# Nanobody mutants against the Ribonuclease 3 DRBM domain

The target is the DRBM domain of Ribonuclease 3 from Streptococcus pyogenes.

Target sequence: DYKTCLQEFLQTKGDVAIDYQVISEKGPAHAKQFEVSIVVNGAVLSKGLGKSKKLAEQDAAKNALAQLSE

Starting nanobody, numbered sequentially rather than by an antibody scheme: QVQLQESGGGLVQAGESLRLSCAASGGTSGIKLMGWFRQAPGKEREFVASIFRSGNADYAMDFVKGRFTISRDNSKNTLYLQMNSLKPEDTAVYYCAATNSIFLPTSEKDYDYWGQGTQVTVSS

A model of the two together, with the target as the first chain:
Amino acid sequence: DYKTCLQEFLQTKGDVAIDYQVISEKGPAHAKQFEVSIVVNGAVLSKGLGKSKKLAEQDAAKNALAQLSE
Amino acid sequence: QVQLQESGGGLVQAGESLRLSCAASGGTSGIKLMGWFRQAPGKEREFVASIFRSGNADYAMDFVKGRFTISRDNSKNTLYLQMNSLKPEDTAVYYCAATNSIFLPTSEKDYDYWGQGTQVTVSS
């Protein structure tokens, strides 16, 4: 679970405020595309896309973990 | 010292495409995020798109979405911007920018390194 991994990684750095925000949803109801951002202490860390809010959040967390491992 | 060199600009007709390139050299191993900004005559420099070494990309609001594609080739330390269906409103100097941030800044003040810019002119 990418969200859980990200939370665990960031919490090793101290008390961090992690916020998942839906920043857009587009398309017809049967083909919705959600875009979510992850905000850490007020700064946007990553964004993700998915067919549901939950999937978009997982994609955003996956992208964040990839960025942090660079 | 990191140096950024843009190329690929020019004069094109509306509806045509261009691909911009930005070659990075120097101490590039620490650069995590690269991006494109543009500045039209009489306007402030504005964010176009950015991309992490991982391939995660961010695009400015809907006005460029679907027409522009950012990519990078990490083996060549080169950033690209594919611009399709160009409009006269896309006329601007396009700047390559880079930073070590793990965040997604969209303000020019948050980028550490800049190229000299390449002119893109789209005639009607």

All structures and outcomes here come from computation, and none has been measured in an experiment.

## Asn56 to Arg, Asp58 to Trp

This mutant is predicted to bind much worse than its parent, the starting design. In the parent's CDR2, Asn56 hydrogen-bonds to the target's Asn63 backbone and Gln67, while Asp58 forms a salt bridge with target Lys47. The replacements are bulkier and put a positive charge near that lysine, but with no reliable pose, neither can be singled out.

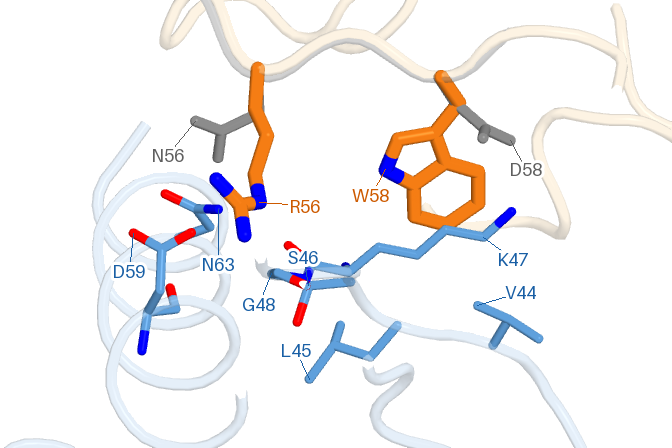
Asp58 to Trp and Asn56 to Arg overlaid on the parent's pose near Lys47 and Asn63, with old side chains gray, new ones orange and target residues blue. In every panel, a dashed line is a polar contact in that particular model; the description keeps to bonds found in a majority of the models.

## Asn56 to Leu, Phe103 to Leu

The pair is predicted to be very harmful. Leucine cannot make Asn56's side-chain hydrogen bonds, and in CDR3 it offers less surface than Phe103, which covers target Ala43, Val44 and Leu45. The mutant's placement is too uncertain to show which change matters.

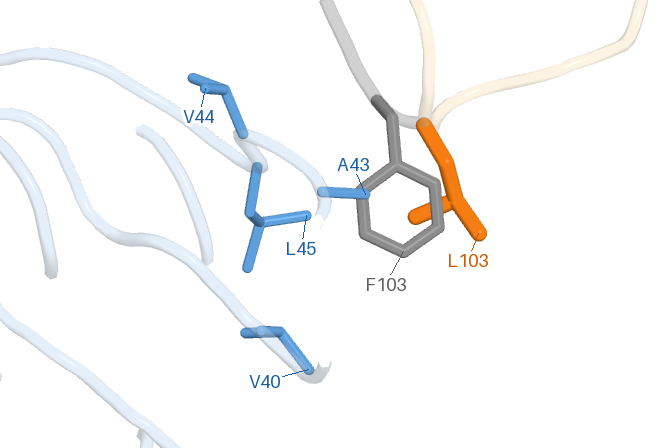
Phe103 to Leu overlaid on the parent's pose, with target Val40, Ala43, Val44 and Leu45.

## Phe52 to Leu, Asn56 to Arg

The mutant is predicted to bind worse. The parent's Phe52, in CDR2, rests against Gln67 on the target helix. Leucine removes that flat ring while arginine lengthens a nearby side chain, and no trustworthy pose emerges.

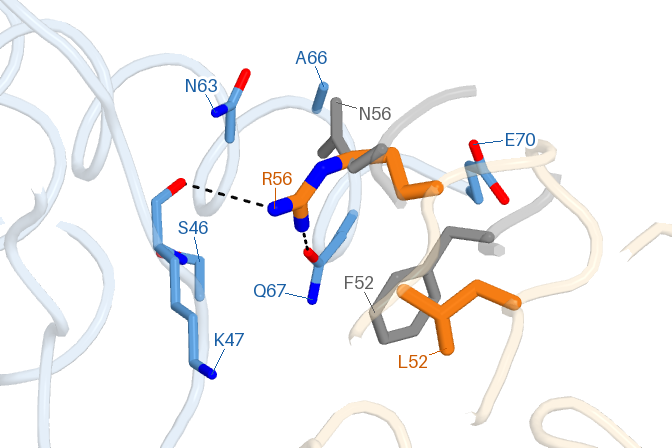
Asn56 to Arg and Phe52 to Leu, with target Asn63, Ala66, Gln67 and Glu70.

## Lys32 to Glu, Asp58 to Leu

Together these are predicted to be strongly harmful. Lys32 in CDR1 only grazes target Glu70, but glutamate there could repel it, and Leu58 cannot pair with target Lys47. An electrostatic explanation is plausible, though there is no dependable pose to check it against.

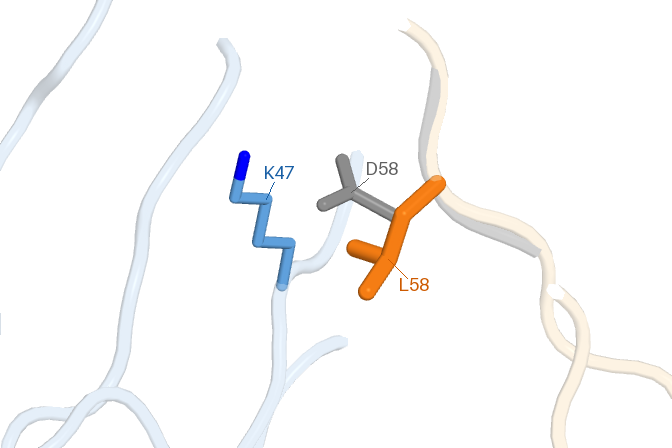
Asp58 to Leu overlaid on the parent's pose beside target Lys47.

## Asp58 to Glu, Ile102 to Leu

Although both mutations are conservative, the mutant is predicted to bind far worse. Glutamate keeps the charge facing target Lys47 but extends it. Leucine moves the branch point of CDR3's Ile102, which lies against target Leu45 and Leu68 and gives a backbone hydrogen bond to Gln67. Shape may matter, but the binding mode is unresolved.

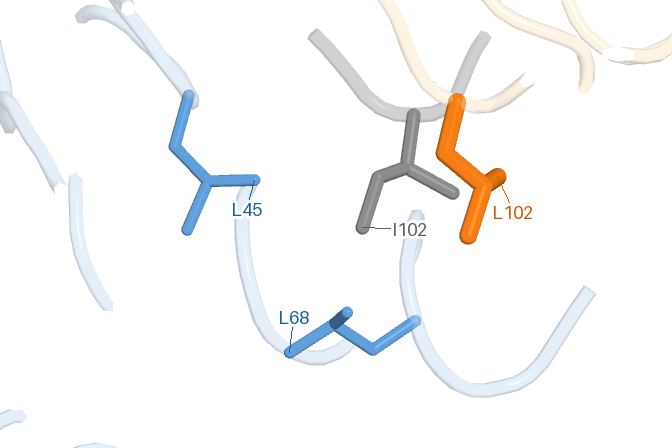
Ile102 to Leu overlaid on the parent's pose, with target Leu45 and Leu68.

## Ser54 to Gly, Asn56 to Leu

This combination is also predicted to be very harmful. Glycine removes the CDR2 side chain touching target Ala66 and may loosen the loop, while Leu56 gives up the asparagine's polar group. The model cannot place the mutant with confidence.

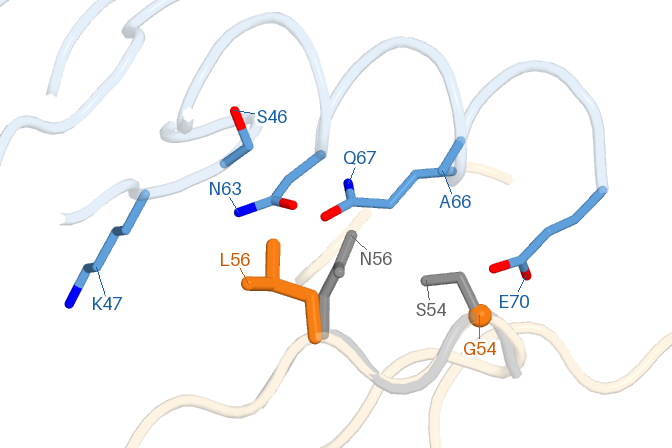
Asn56 to Leu and Ser54 to Gly overlaid on the parent's pose, with target Asn63, Ala66 and Gln67.

## Leu33 to Phe, Asn56 to Leu

The mutant is predicted to bind much better and becomes the parent. In CDR1, Leu33 has no stable target contact, whereas Phe33 brushes Gln67. Leu56 still leans on target Asn63, without the old hydrogen bonds.

CDR3 changes too. Leu104 gains a backbone-to-backbone hydrogen bond with target Leu45, alongside its bond to Val44, and Thr106 meets Val44, while Ile102 and Leu104 lose their packing against Leu45. Leu56 also appears in two much poorer mutants, so its effect seems to depend on context. Phe33 may help seat the loops, but it is not tested alone.

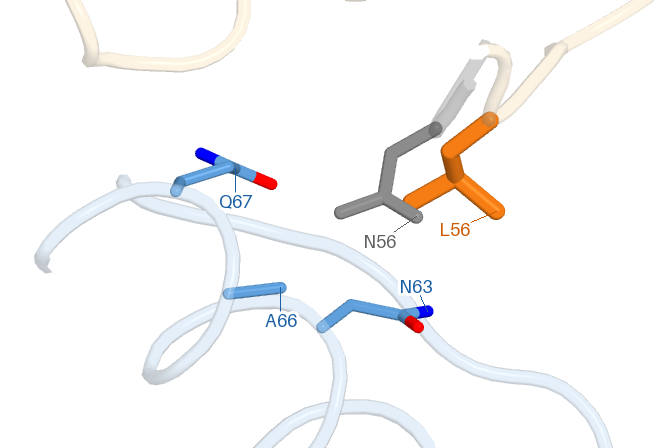
Asn56 to Leu, with target Asn63, Ala66 and Gln67.

## Phe52 to Gly, Asp58 to Asn

Against the new parent, this mutant is predicted to bind much worse. Phe52 covers target Gln67 and Glu70, which glycine hardly reaches. Asn58 relieves a like-charge approach to target Glu35 but loses the Lys47 salt bridge. The backbones of binder Lys32 and Arg53 now bond to Gln67, while the Ile102 bond to Gln67 and the Leu104 bond to Leu45 disappear.

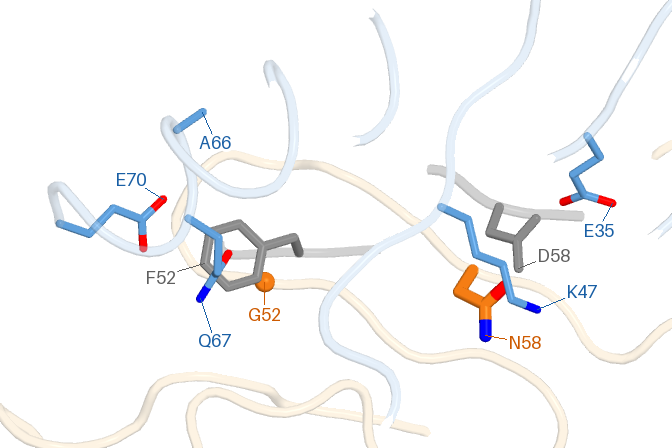
Phe52 to Gly and Asp58 to Asn, with target Glu35, Lys47, Gln67 and Glu70.

## Phe52 to Gly, Asn100 to Leu

These mutations are predicted to be harmful. CDR3 position 100 has no lasting target contact as either residue, and Gly52 only skims Gln67. The pose shifts, with the backbones of binder Lys32, Arg53 and Ser54 bonding to Gln67, and the same two CDR3 backbone bonds are lost. The target may be settling into space vacated by the ring.

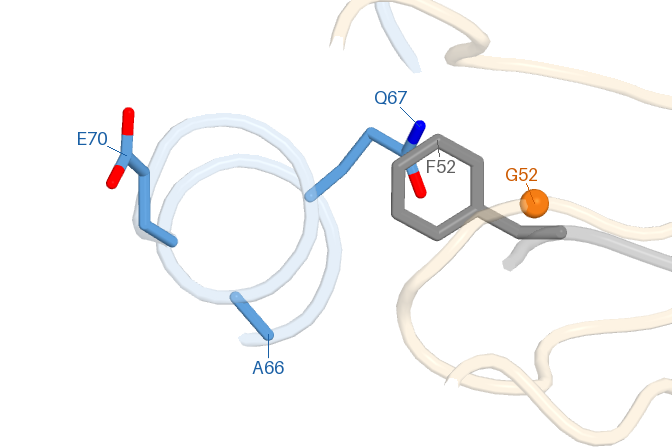
Phe52 to Gly, with target Ala66, Gln67 and Glu70.

## Phe52 to Gly, Ala57 to Ile

This mutant is predicted to bind worse as well. Like the alanine it replaces in CDR2, Ile57 makes no consistent target contact. Binder Lys32 and Ser54 take up backbone bonds to Gln67, and Ile102 and Leu104 again lose theirs to Gln67 and Leu45. The same pattern with three different partners suggests that removing the ring is responsible.

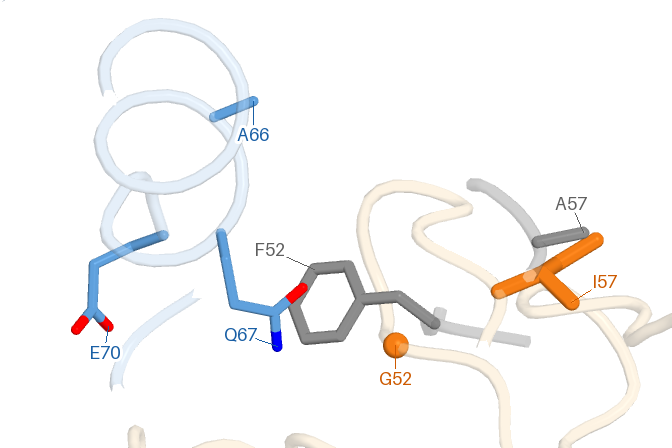
Phe52 to Gly and Ala57 to Ile, with target Ala66, Gln67 and Glu70.

## Asp58 to Asn, Leu104 to Gln

The pair is predicted to be highly harmful. Leu104 lies along target strand residues Val44, Ser46 and Lys47. Polar Gln104 keeps the backbone bond to Leu45 but loses both the bond and the packing with Val44, a hydrophobic neighbor that probably suits leucine better. Asn58 also forfeits the Lys47 salt bridge. New contacts from binder Leu56 to Ala66, and from Met61 to Gln33 and Glu35, apparently do not compensate.

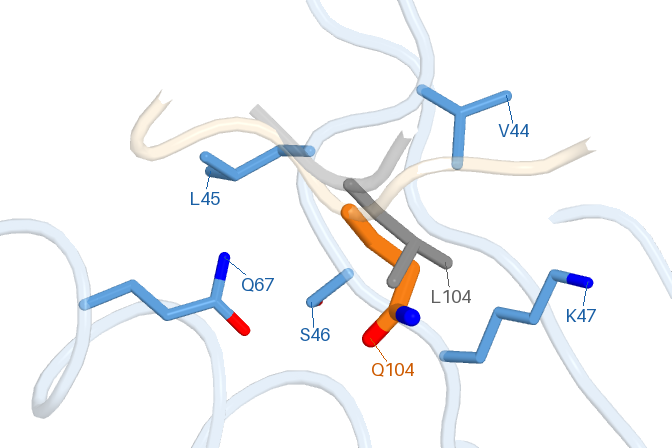
Leu104 to Gln, with target Val44, Leu45, Ser46 and Lys47.

## Phe33 to Thr, Ser54 to Gly

The mutant is predicted to bind far worse. In the parent, Phe33 touches target Gln67 only lightly and Ser54 has no persistent contact, so direct contacts explain little. Smaller residues may leave the loops less well supported, but no credible pose is available to confirm this.

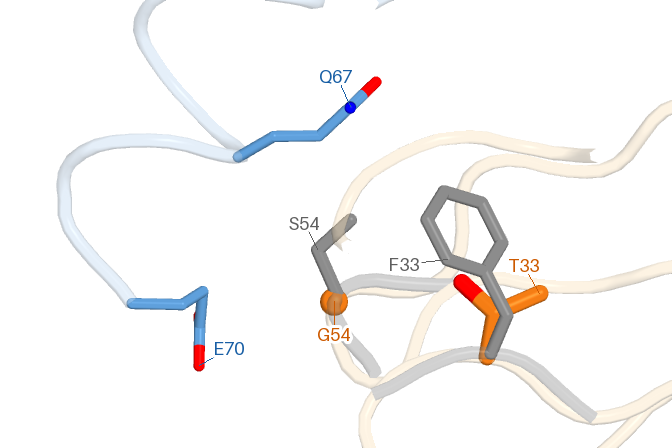
Phe33 to Thr and Ser54 to Gly overlaid on the parent's pose, with target Gln67 and Glu70.

## Leu56 to Met, Phe103 to Tyr

These mutations are predicted to be harmless, with about the same result as the parent, which stays. Flexible Met56 keeps the contact with target Asn63 and also reaches Gln67. Tyr103 still covers Ala43, Val44 and Leu45 but loses Val40. Preserving a hydrophobic chain and an aromatic ring may be enough, although opposing effects could be cancelling.

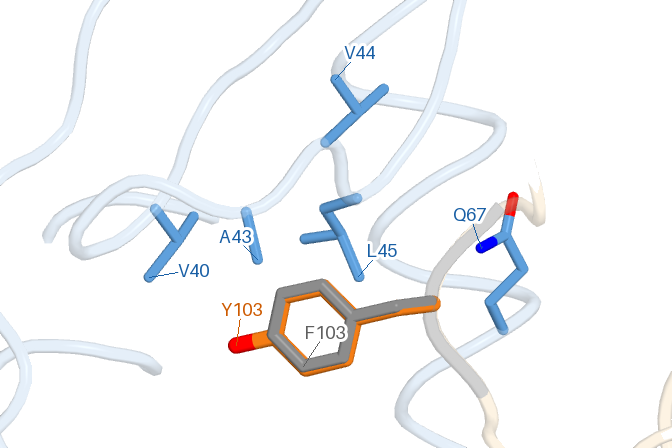
Phe103 to Tyr, with target Val40, Ala43, Val44 and Leu45.

## Phe52 to Trp, Ala57 to Ile

This mutant is predicted to bind better and is carried forward as the parent. Trp52 keeps the ring against target Gln67 and Glu70 and adds a hydrogen bond to Glu70, something an indole NH can offer and phenylalanine cannot. Ile57 takes over the Asn63 contact from Leu56.

Binder Tyr59 now rests on target Lys47 and hydrogen-bonds to Gln67. Asp58 loses both its Lys47 salt bridge and its unfavorable approach to Glu35, so that bridge appears dispensable here. Ile57 does not rescue the earlier Gly52 mutant, but it may share the credit in this one.

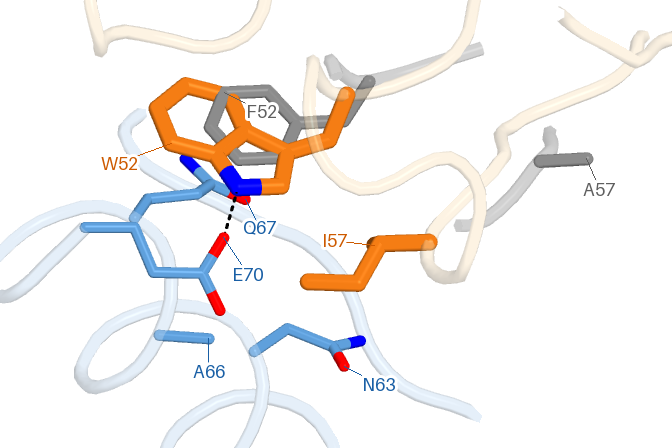
Phe52 to Trp and Ala57 to Ile, with target Asn63, Ala66, Gln67 and Glu70.

## Trp52 to Gly, Asp58 to Asn

Relative to the tryptophan parent, the mutant is predicted to bind much worse. Gly52 loses target Glu70 and scarcely meets Gln67. The pose moves, and Ile57 and Tyr59 lose their contacts. Asn58 gains a hydrogen bond to target Lys47, and binder Lys32 and Ser54 bond to Gln67, but these seem poor substitutes.

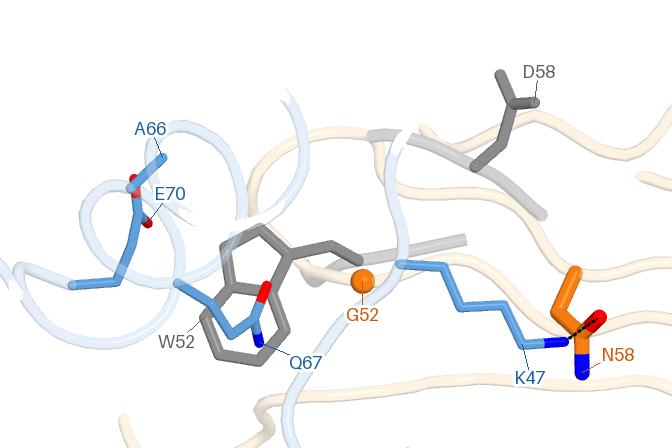
Trp52 to Gly and Asp58 to Asn, with target Lys47, Ala66, Gln67 and Glu70.

## Trp52 to Thr, Ile102 to Tyr

The combination is predicted to be very harmful. Thr52 still hydrogen-bonds to target Glu70 but lacks the ring's packing against it and Gln67. Tyr102 retains the backbone bond to Gln67 and adds contact with Leu68. Binder Leu56 returns to Asn63 as Ile57 and Tyr59 disengage. A hydrogen bond alone seems insufficient at position 52, though Tyr102 may contribute to the decline.

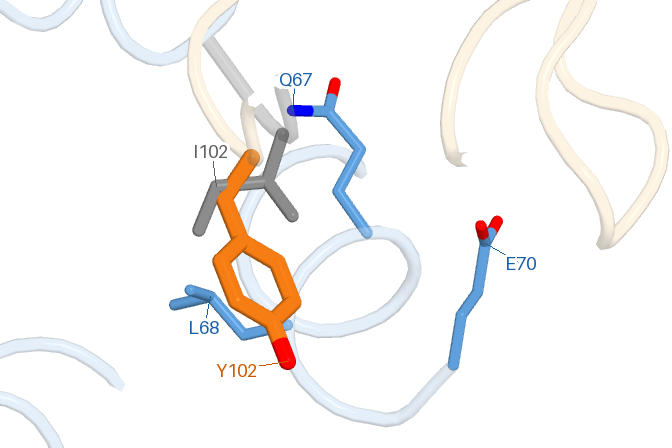
Ile102 to Tyr, with target Gln67, Leu68 and Glu70.

## Trp52 to Gly, Asn100 to Leu

This mutant is predicted to bind far worse, and the parent is kept. Leu100 again has no stable target contact, and Gly52 only grazes Gln67. In the shifted pose, binder Lys32 and Ser54 bond to Gln67 while Ile57 and Tyr59 let go. The recurring loss suggests that the large ring helps position the rest of CDR2.

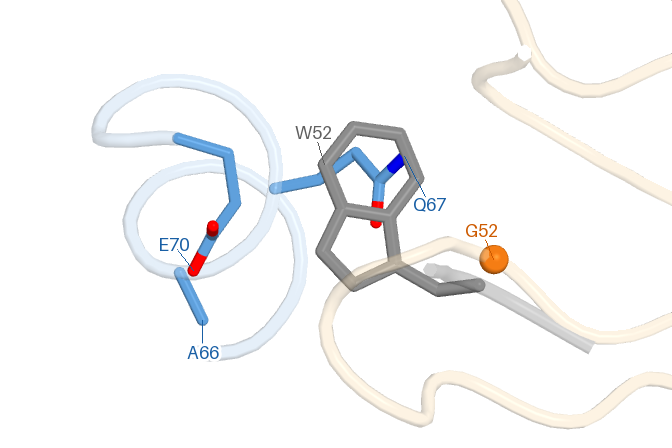
Trp52 to Gly, with target Ala66, Gln67 and Glu70.

## The best design

The best design carries Leu33 to Phe, Phe52 to Trp, Asn56 to Leu and Ala57 to Ile. It is predicted to bind much better than the starting nanobody, with moderate confidence in the modelled interface.

Final sequence: QVQLQESGGGLVQAGESLRLSCAASGGTSGIKFMGWFRQAPGKEREFVASIWRSGLIDYAMDFVKGRFTISRDNSKNTLYLQMNSLKPEDTAVYYCAATNSIFLPTSEKDYDYWGQGTQVTVSS

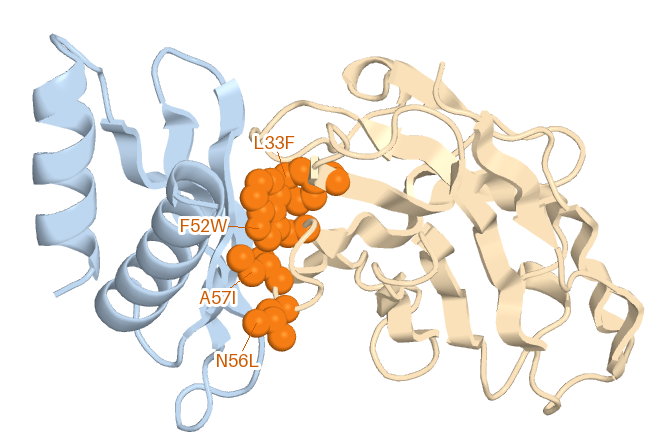
The final complex, with the target pale blue, the binder pale orange and side chains that differ from the start as orange spheres.

## What this target wants from a binder

On the helix side, the predictions favor a large aromatic at binder position 52, covering target Gln67 and Glu70. The best design has tryptophan, which also hydrogen-bonds to Glu70. Around it, Phe33 meets Gln67, hydrophobic Ile57 meets Asn63, and Tyr59 spans Lys47 and Gln67. Position 56 accommodates leucine or methionine alongside Phe33.

On the strand side, they favor an aromatic at 103 over target Ala43, Val44 and Leu45, and leucine at 104, with its backbone bonded to Val44 and Leu45. The Ile102 backbone holds Gln67, and framework Asp62 keeps its salt bridge with target Lys26, though position 62 is never varied.

The predictions argue most consistently against shrinking position 52, even when new hydrogen bonds appear elsewhere. Mutants with Arg56, Gly54, Thr33, Leu103, Gln104 or any replacement of Asp58 or Ile102 also fare poorly. Because every mutant carries two mutations, these are warnings about combinations, and the individual effects remain uncertain.